# Substitutions in a nanobody directed at Gar1

A phenylalanine on a helix near the N-terminus marked this site on Gar1, an H/ACA RNA-protein complex protein from Thermoprotei. The binder was a 123-residue nanobody (VHH), numbered sequentially along its chain. Nothing here was made or assayed, and all structures and outcomes were computed.

Target sequence: MEINNSILLFHTPGTFVEPLGKVLHVSKSGRLIIKAYTKPPPVNTIVFDENLDEIGFVYDVMGPVSSPYISVQVEKSKIKLENLVGRVVFIKLKKFKRRRRTHGR

Starting nanobody: QVQLVESGGGLAQAGGSLRLSCAASGRTEIIAVTAWFRQPPGKEREFVAAGARVKGGTYYADSVKGRFTISRDNAKNTVYLQMNSLKPEDTAVYYCAAMSYVGTLEPSEFAYWGQGTQVTVSS

Folding the sequences together gives this model.
Amino acid sequence: MEINNSILLFHTPGTFVEPLGKVLHVSKSGRLIIKAYTKPPPVNTIVFDENLDEIGFVYDVMGPVSSPYISVQVEKSKIKLENLVGRVVFIKLKKFKRRRRTHGR
Amino acid sequence: QVQLVESGGGLAQAGGSLRLSCAASGRTEIIAVTAWFRQPPGKEREFVAAGARVKGGTYYADSVKGRFTISRDNAKNTVYLQMNSLKPEDTAVYYCAAMSYVGTLEPSEFAYWGQGTQVTVSS
Repeated sequence: MEINNSILLFHTPGTFVEPLGKVLHVSKSGRLIIKAYTKPPPVNTIVFDENLDEIGFVYDVMGPVSSPYISVQVEKSKIKLENLVGRVVFIKLKKFKRRRRTHGR
Repeated sequence: QVQLVESGGGLAQAGGSLRLSCAASGRTEIIAVTAWFRQPPGKEREFVAAGARVKGGTYYADSVKGRFTISRDNAKNTVYLQMNSLKPEDTAVYYCAAMSYVGTLEPSEFAYWGQGTQVTVSS
């Protein structure tokens, strides 16, 4: 289902997002390494690209509290991972955040 | 902490054009939405245009659609409002505002505000 999201983006709370951080590189294991802009979300938080497509989830949180880094396990991306380097990725606004739970109990 | 400074206001004739700039400094990486609001003389502040950091994330008030265009230069941390086909009704103080998430476009959602720039459109 392809919806024009320009109107919905600002009027549909379920679409509200915040920037997580900028992709610095892709690790040898195929994870995105993110320099976080704010305090990191919990492990398993769902991550979206700039098109608001779900691409994966927060795998690990690393580094000092004042300068945290996040690894993201990619499950699906329409964009080649190397082309995400330098781009910003997103998570749902905290009261609407979704977490990966059904298969990782 | 984010600071916003508007520039580019002034006097224009009806039918003319102006371009406003909103330069951001400080922790600009946390900005998700930048918007323009305006306050006409004796009236409440009203929404003009917004641009989000996601693709297709622009939105315009009906009164400015087709005449105003919001754009962004990420290298300069600057958002522009190109105002064409100006009308006397566009006379107002124009404010740049920013918020750290993509949410509703109500003034109360915006944590950071510029000091404003006057736009005056004469007949």

That phenylalanine, target F10, was enclosed by binder V33, A52, Y59, V102 and L105. Binder V54 lay against target L9, L52 and F90, while the backbones of binder K55 and V102 hydrogen-bonded to those of target E50 and V17, respectively. Each mutant was built on and compared with the working design, the best obtained up to that point.

## Y101W

The CDR3 substitution Y101W left predicted binding essentially unchanged. The tyrosine had rested on target E18 and L93, and the larger tryptophan kept both while reaching F16. The extra contact brought no evident benefit, and the starting sequence remained the working design.

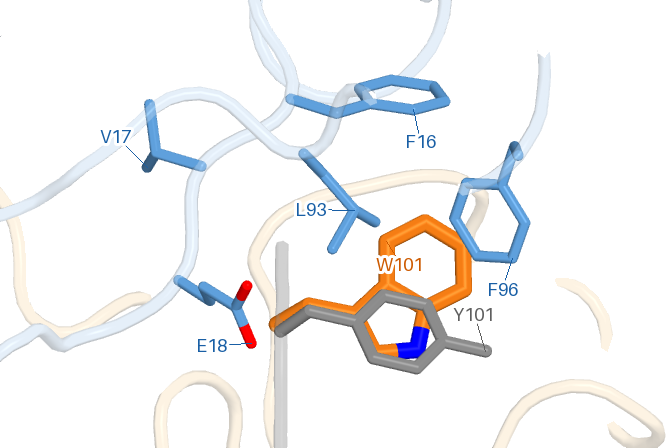
Y101W beside target F16, E18 and L93, with the old side chain gray, the new one orange and target residues blue. Each close-up shows one of several predicted models, with close polar atoms joined by dashes; a bond that most other predictions lack is treated as absent in the text.

## V33I/V102W

V33I/V102W produced a large predicted loss. In CDR1, V33 had touched target F10, and in CDR3, V102 had fitted among L9, F10 and V17. The mutant could not be placed reliably on the target and was discarded. Crowding by tryptophan beside the backbone bond to V17 is a plausible cause, although the added bulk at position 33 may have contributed.

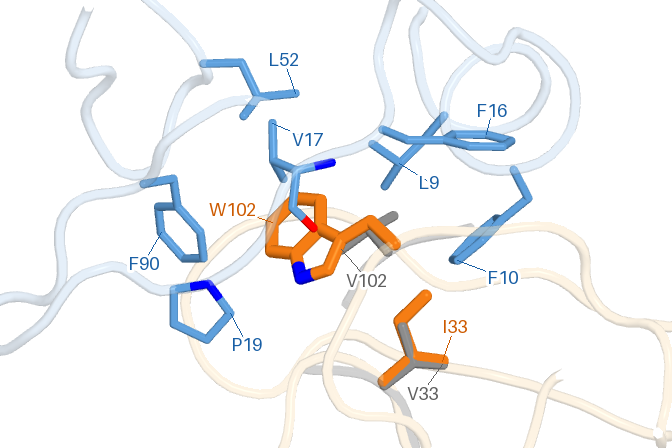
V33I/V102W laid onto the earlier pose, with target L9, F10 and V17.

## A52G/Y101W

With A52G/Y101W, the modelled interface deteriorated sharply. No dependable binding orientation emerged, and the pair was dropped. Because Y101W alone had been tolerated, suspicion fell on A52G in CDR2. Glycine removes the methyl group that met target F10 and makes the backbone more flexible, either of which could matter.

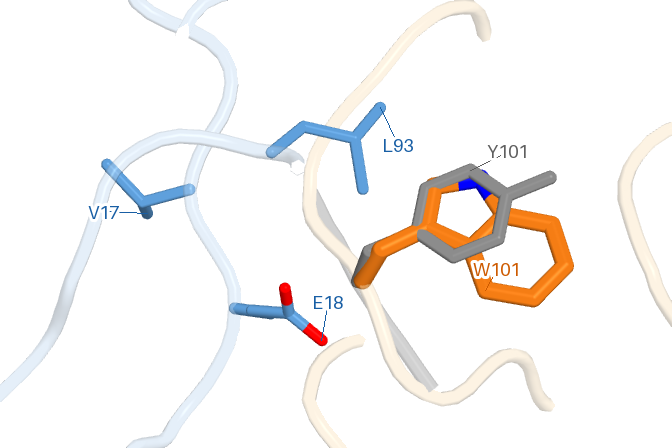
Y101W in the A52G/Y101W mutant, laid onto the earlier pose, with target V17, E18 and L93.

## Y59L/S100T

Y59L/S100T came out ahead in the prediction and became the working design. In CDR2, Y59 had spread across target I7, F10 and H11, whereas leucine engaged only F10. Position 100 in CDR3 grazed target E18 and P19 both before and after. A compact aliphatic side chain may suit the surface beside F10, but the contacts alone did not explain the gain, and the two effects were not separated.

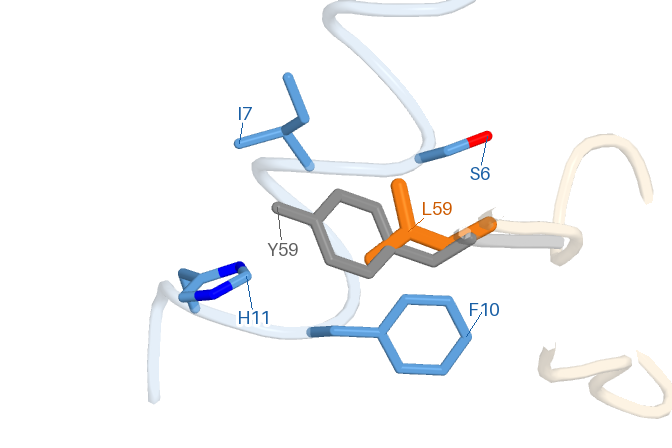
Y59L with target S6, I7, F10 and H11.

## T100W/V102I

The CDR3 pair T100W/V102I was predicted to be damaging. Tryptophan traded threonine's faint contact with target E18 and P19 for a firmer one with L93. Isoleucine preserved the contacts with L9, F10 and V17, including the backbone bond, and binder V54 gained a contact with target E50. These additions did not account for the loss, though strain from either larger side chain might. Neither substitution was kept.

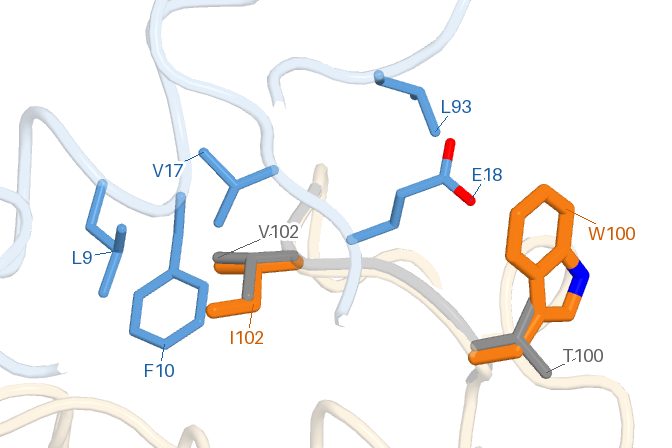
T100W/V102I with target L9, F10, V17, E18 and L93.

## R27Y/A50N

R27Y/A50N finished level with the working design in the prediction and was not adopted. In CDR1, tyrosine retained the hydrogen bond that R27 had made to the backbone of target Y37 and also lay against that residue. At CDR2 position 50, a light touch on target F10 gave way to one on L9.

The nanobody shifted. Binder V33 and A52 left F10 and V54 left L9, while L59 met target L9 and T104 met L8 and F16. The new contacts may have offset those lost.

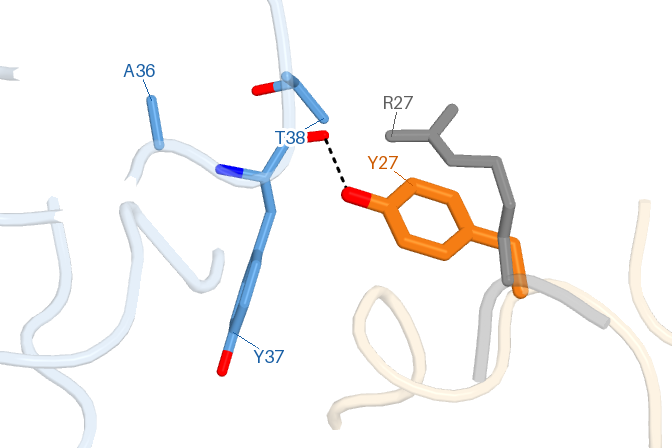
R27Y with target A36, Y37 and T38.

## A50D/T58I

The CDR2 pair A50D/T58I fell far behind in the prediction and was rejected. Aspartate found no stable partner where alanine had brushed target F10. The backbone bond from position 58 to target S6 disappeared, leaving isoleucine only marginally against L8.

The nanobody again moved, with V33 and A52 leaving F10 and V54 leaving L9, as binder Y101 gained target F16 and F96. The same departures had been tolerated in R27Y/A50N, so the missing S6 bond or a charge near the hydrophobic patch may have made the difference.

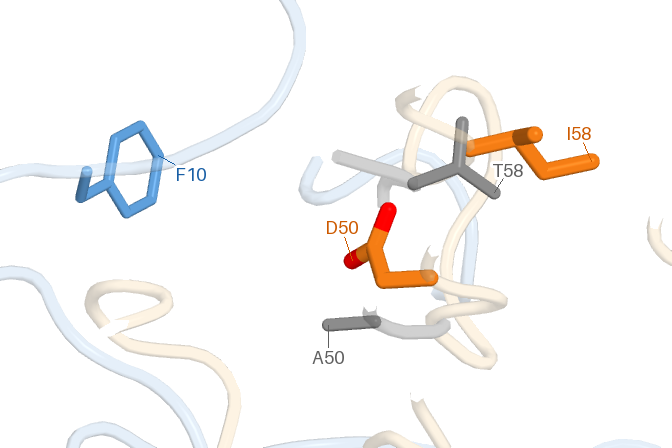
A50D/T58I with target F10.

## T100A

T100A was predicted to be tolerated, without advantage, and threonine stayed. Alanine skimmed target E18 and P19 just as threonine had. The threonine side chain therefore seemed to contribute little, which hinted that Y59L mattered more in the earlier paired gain.

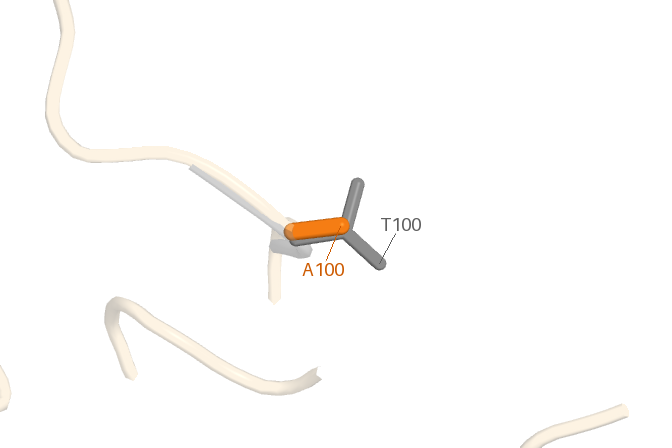
T100A, with no target residue close enough to be drawn.

## E29D/T104S

No appreciable change in predicted binding followed E29D/T104S. The shorter acid in CDR1 still leaned on target Y37, and serine in CDR3 kept threonine's slight contact with F10 and F16. Each substitution removed one carbon while conserving the functional group, apparently at little cost. The working design stood.

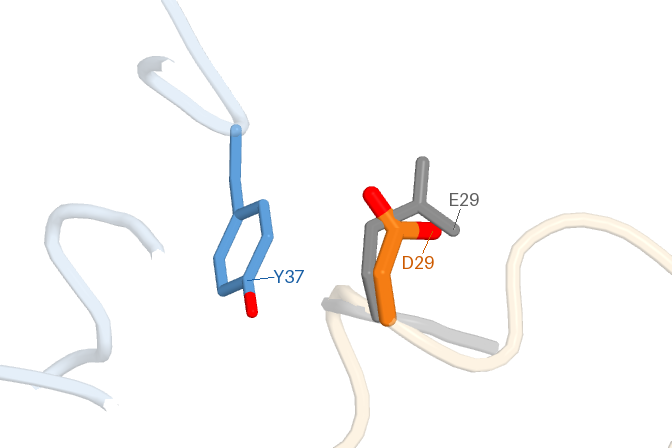
E29D with target Y37.

## L105I

The modelled interface neither improved nor deteriorated with L105I. Both isomers lay against target F10, suggesting that this CDR3 position could supply its hydrophobic contact with either branching pattern. Leucine was retained.

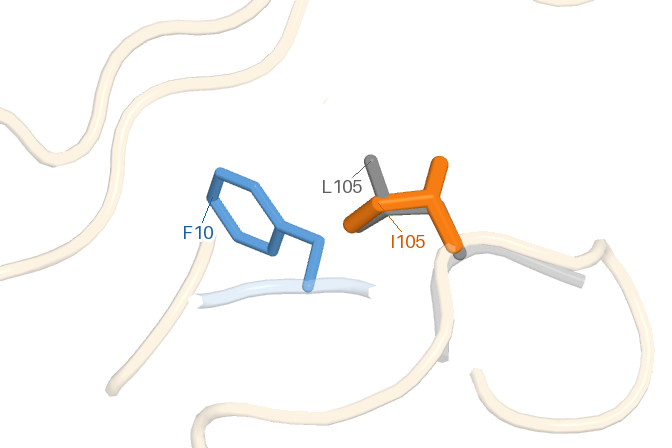
L105I with target F10.

## I30D

I30D, in CDR1, was predicted to be severely damaging and was not kept. Isoleucine had made only glancing contact with target P19, Y37 and T38, yet the aspartate mutant had no credible bound arrangement. So little contact hardly explained the loss. Isoleucine may have supported the loop's shape, or a carboxylate may have been costly to shield from water there.

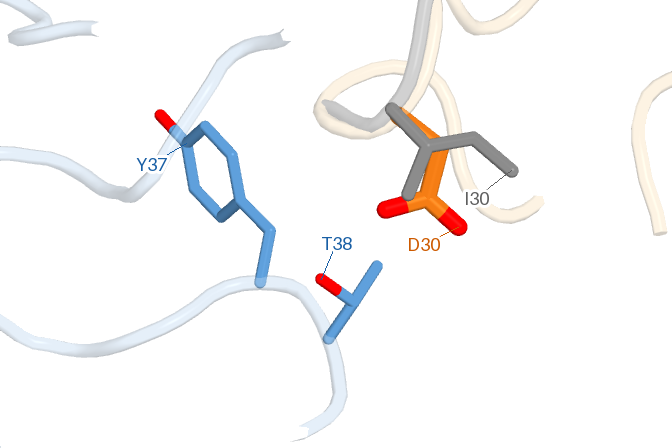
I30D laid onto the earlier pose, with target Y37 and T38.

## G57P/Y101W

A steep predicted loss accompanied G57P/Y101W. G57 in CDR2 had lain just within reach of target L9 and F10, and the mutant's position on the target became uncertain. Given the earlier tolerance of Y101W, proline was the likelier cause, since its ring forbids many backbone conformations open to glycine. The pair was set aside.

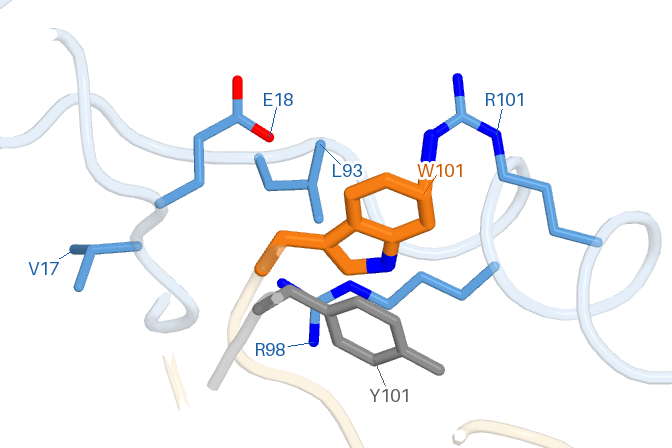
Y101W in the G57P/Y101W mutant, with target V17, E18, L93 and R98.

## A32R/Y101W

A32R/Y101W also came out far behind in the prediction and was dropped. In CDR1, A32 had sat against target P19, but no contacts could be trusted in the mutant. Since Y101W had been neutral alone, the probable difficulty was a long, charged arginine in a space suited to a methyl group.

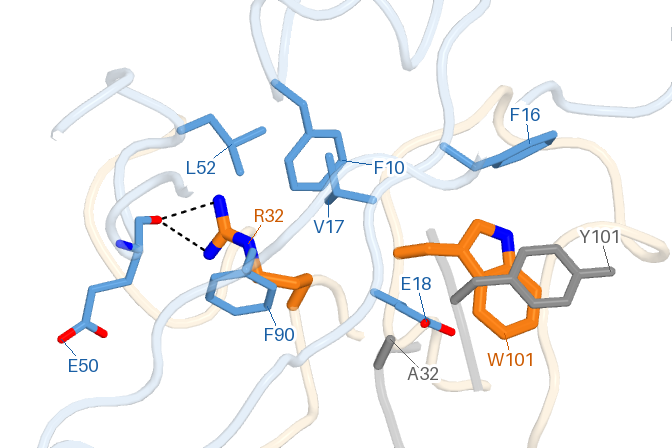
A32R/Y101W with target F10, F16, V17, E18 and F90.

## V54E/G103I

For V54E/G103I, the predicted loss was large, and the mutant was discarded. V54 in CDR2 had nestled among target L9, L52 and F90, and G103 in CDR3 had passed close to F10 and F16. No well-defined complex was obtained. Glutamate would bring charge into a hydrophobic hollow near acidic target E50, while isoleucine could crowd the aromatic rings, so either might have been responsible.

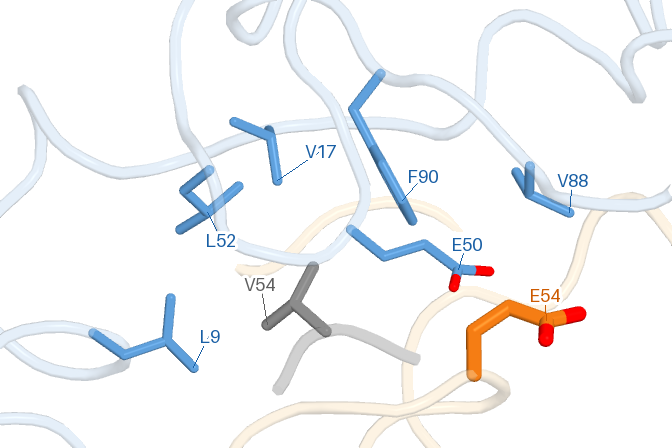
V54E in the V54E/G103I mutant, laid onto the earlier pose, with target L9, E50, L52 and F90.

## T58N/T104P

The modelled interface improved with T58N/T104P, and both substitutions were carried forward. Asparagine preserved the backbone bond from position 58 to target S6. Where T104 had only brushed F10 and F16, proline settled against F16 and F96. Its nonpolar ring suits aromatic faces and may also have stiffened CDR3, although its share of the gain was not isolated.

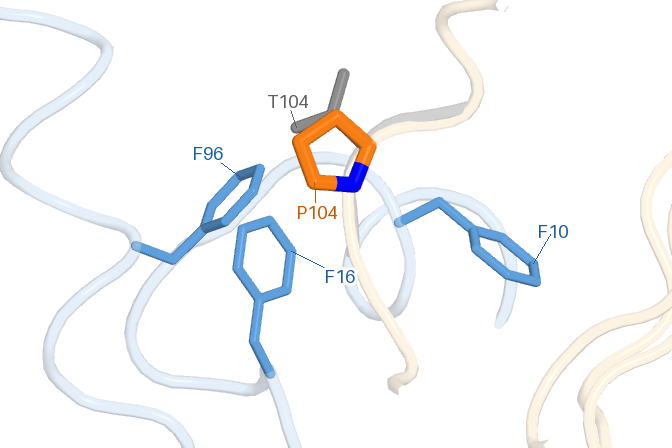
T104P with target F10, F16 and F96.

## A32W/Y101S

A32W/Y101S was predicted to be highly damaging and was not adopted. A32 had met target P19, and Y101 had covered E18, L93 and F96, but the mutant lacked a reliable placement. As with arginine, bulk at position 32 may have obstructed the approach to P19. Serine also removed the aromatic surface at position 101, so the cause remained ambiguous.

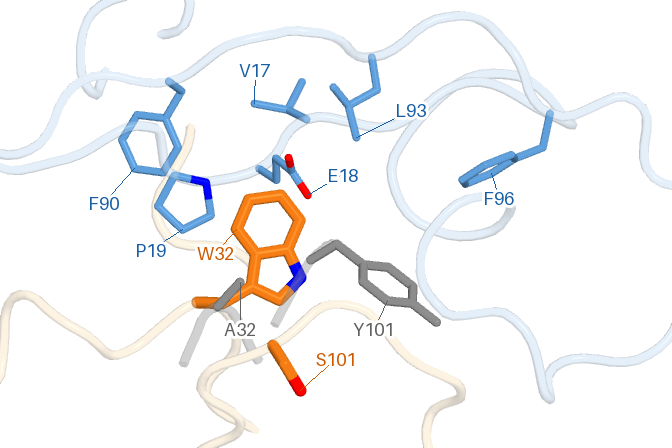
A32W/Y101S with target E18, P19, F90, L93 and F96.

## R53I

R53I, in CDR2, gave a predicted gain and joined the working design. Arginine had made only tenuous contact with target Y37, E50, V88 and F90, whereas isoleucine rested firmly on P19 and F90. The benefit belonged to this single substitution, probably because a branched hydrocarbon complemented those nonpolar rings better than a flexible, charged chain.

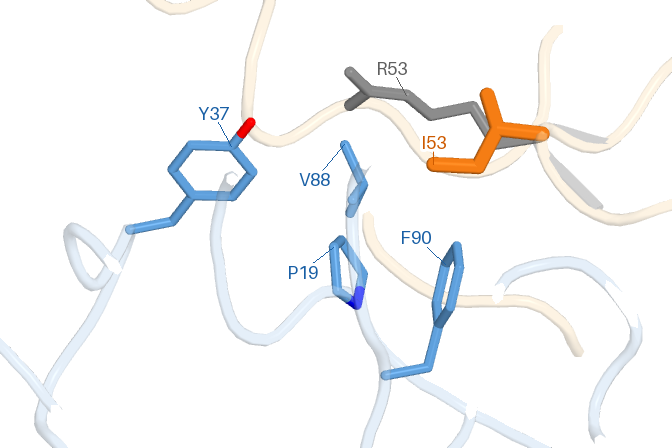
R53I with target P19, Y37, V88 and F90.

## G57R/Y101N

The modelled interface deteriorated greatly with G57R/Y101N, and the pair was rejected. G57 had lightly touched target S6, L9 and F10, while Y101 had lain on E18 and L93. The mutant could not be positioned with confidence. The result, like that with proline, was consistent with a need for glycine at position 57, but loss of the aromatic ring at 101 could also explain it.

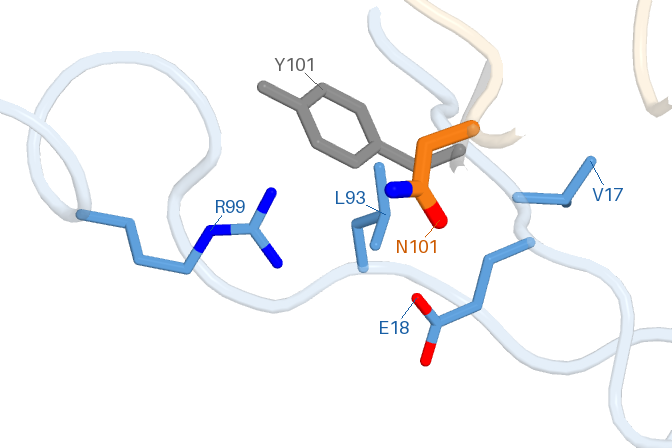
Y101N in the G57R/Y101N mutant, with target V17, E18, L93 and R99.

## Y101W in the R53I background

On this background, Y101W was again neutral in the prediction. Tryptophan kept tyrosine's contacts with target E18 and L93 and added F16 and F96. Wider coverage once more brought no clear advantage, so tyrosine stayed.

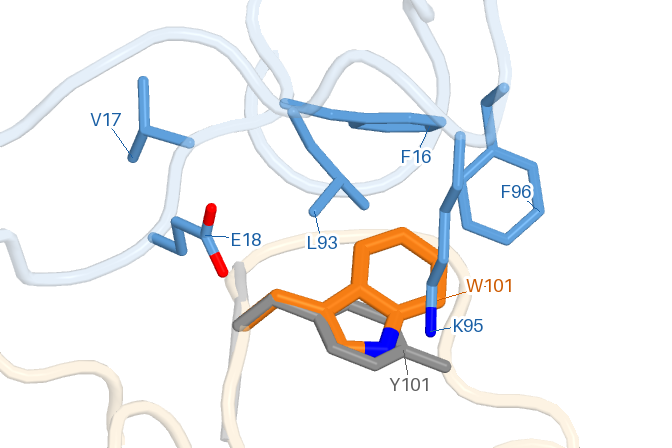
Y101W with target F16, E18, L93 and F96.

## Final design and the requirements of the site

The best design carried R53I/T58N/Y59L/S100T/T104P. It came out far ahead of the starting nanobody in the prediction, with a confidently modelled interface.

Final nanobody: QVQLVESGGGLAQAGGSLRLSCAASGRTEIIAVTAWFRQPPGKEREFVAAGAIVKGGNLYADSVKGRFTISRDNAKNTVYLQMNSLKPEDTAVYYCAAMTYVGPLEPSEFAYWGQGTQVTVSS

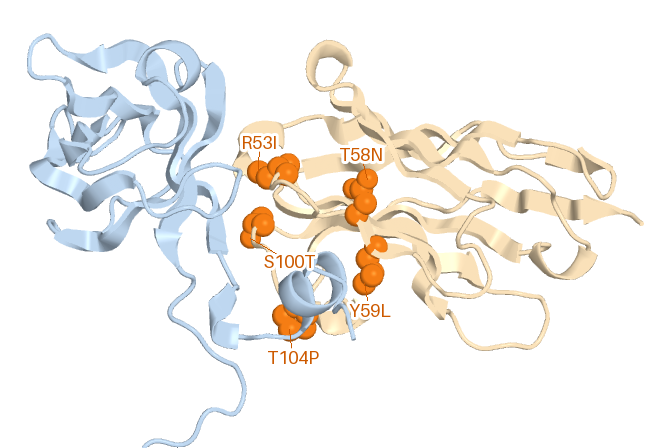
The final complex, with the target pale blue, the binder pale orange and side chains that differ from the start as orange spheres.

The predictions favored compact nonpolar side chains around target F10, supplied by binder V33, A52, L59, V102 and leucine or isoleucine at 105. They favored similar chemistry on the neighboring surface, with I53 against target P19 and F90 and V54 among L9, L52 and F90. Binder P104 against target F16 belonged to an advantageous pair, and either tyrosine or tryptophan served at 101 over target E18 and L93.

The polar anchors largely involved the backbone: binder R27 bonded to target Y37, K55 to E50, G56 and N58 to S6, and V102 to V17. Small changes at binder positions 29 and 100 were tolerated.

The clearest substitution to avoid was aspartate at binder position 30. With less certainty, because the evidence came from pairs, the predictions also disfavored bulk at 32 and 102, acids at 50 and 54, loss of the methyl group at 52, replacement of glycine at 57 or 103, and small polar residues at 101. Close nonpolar fit appeared to count for more than additional contact.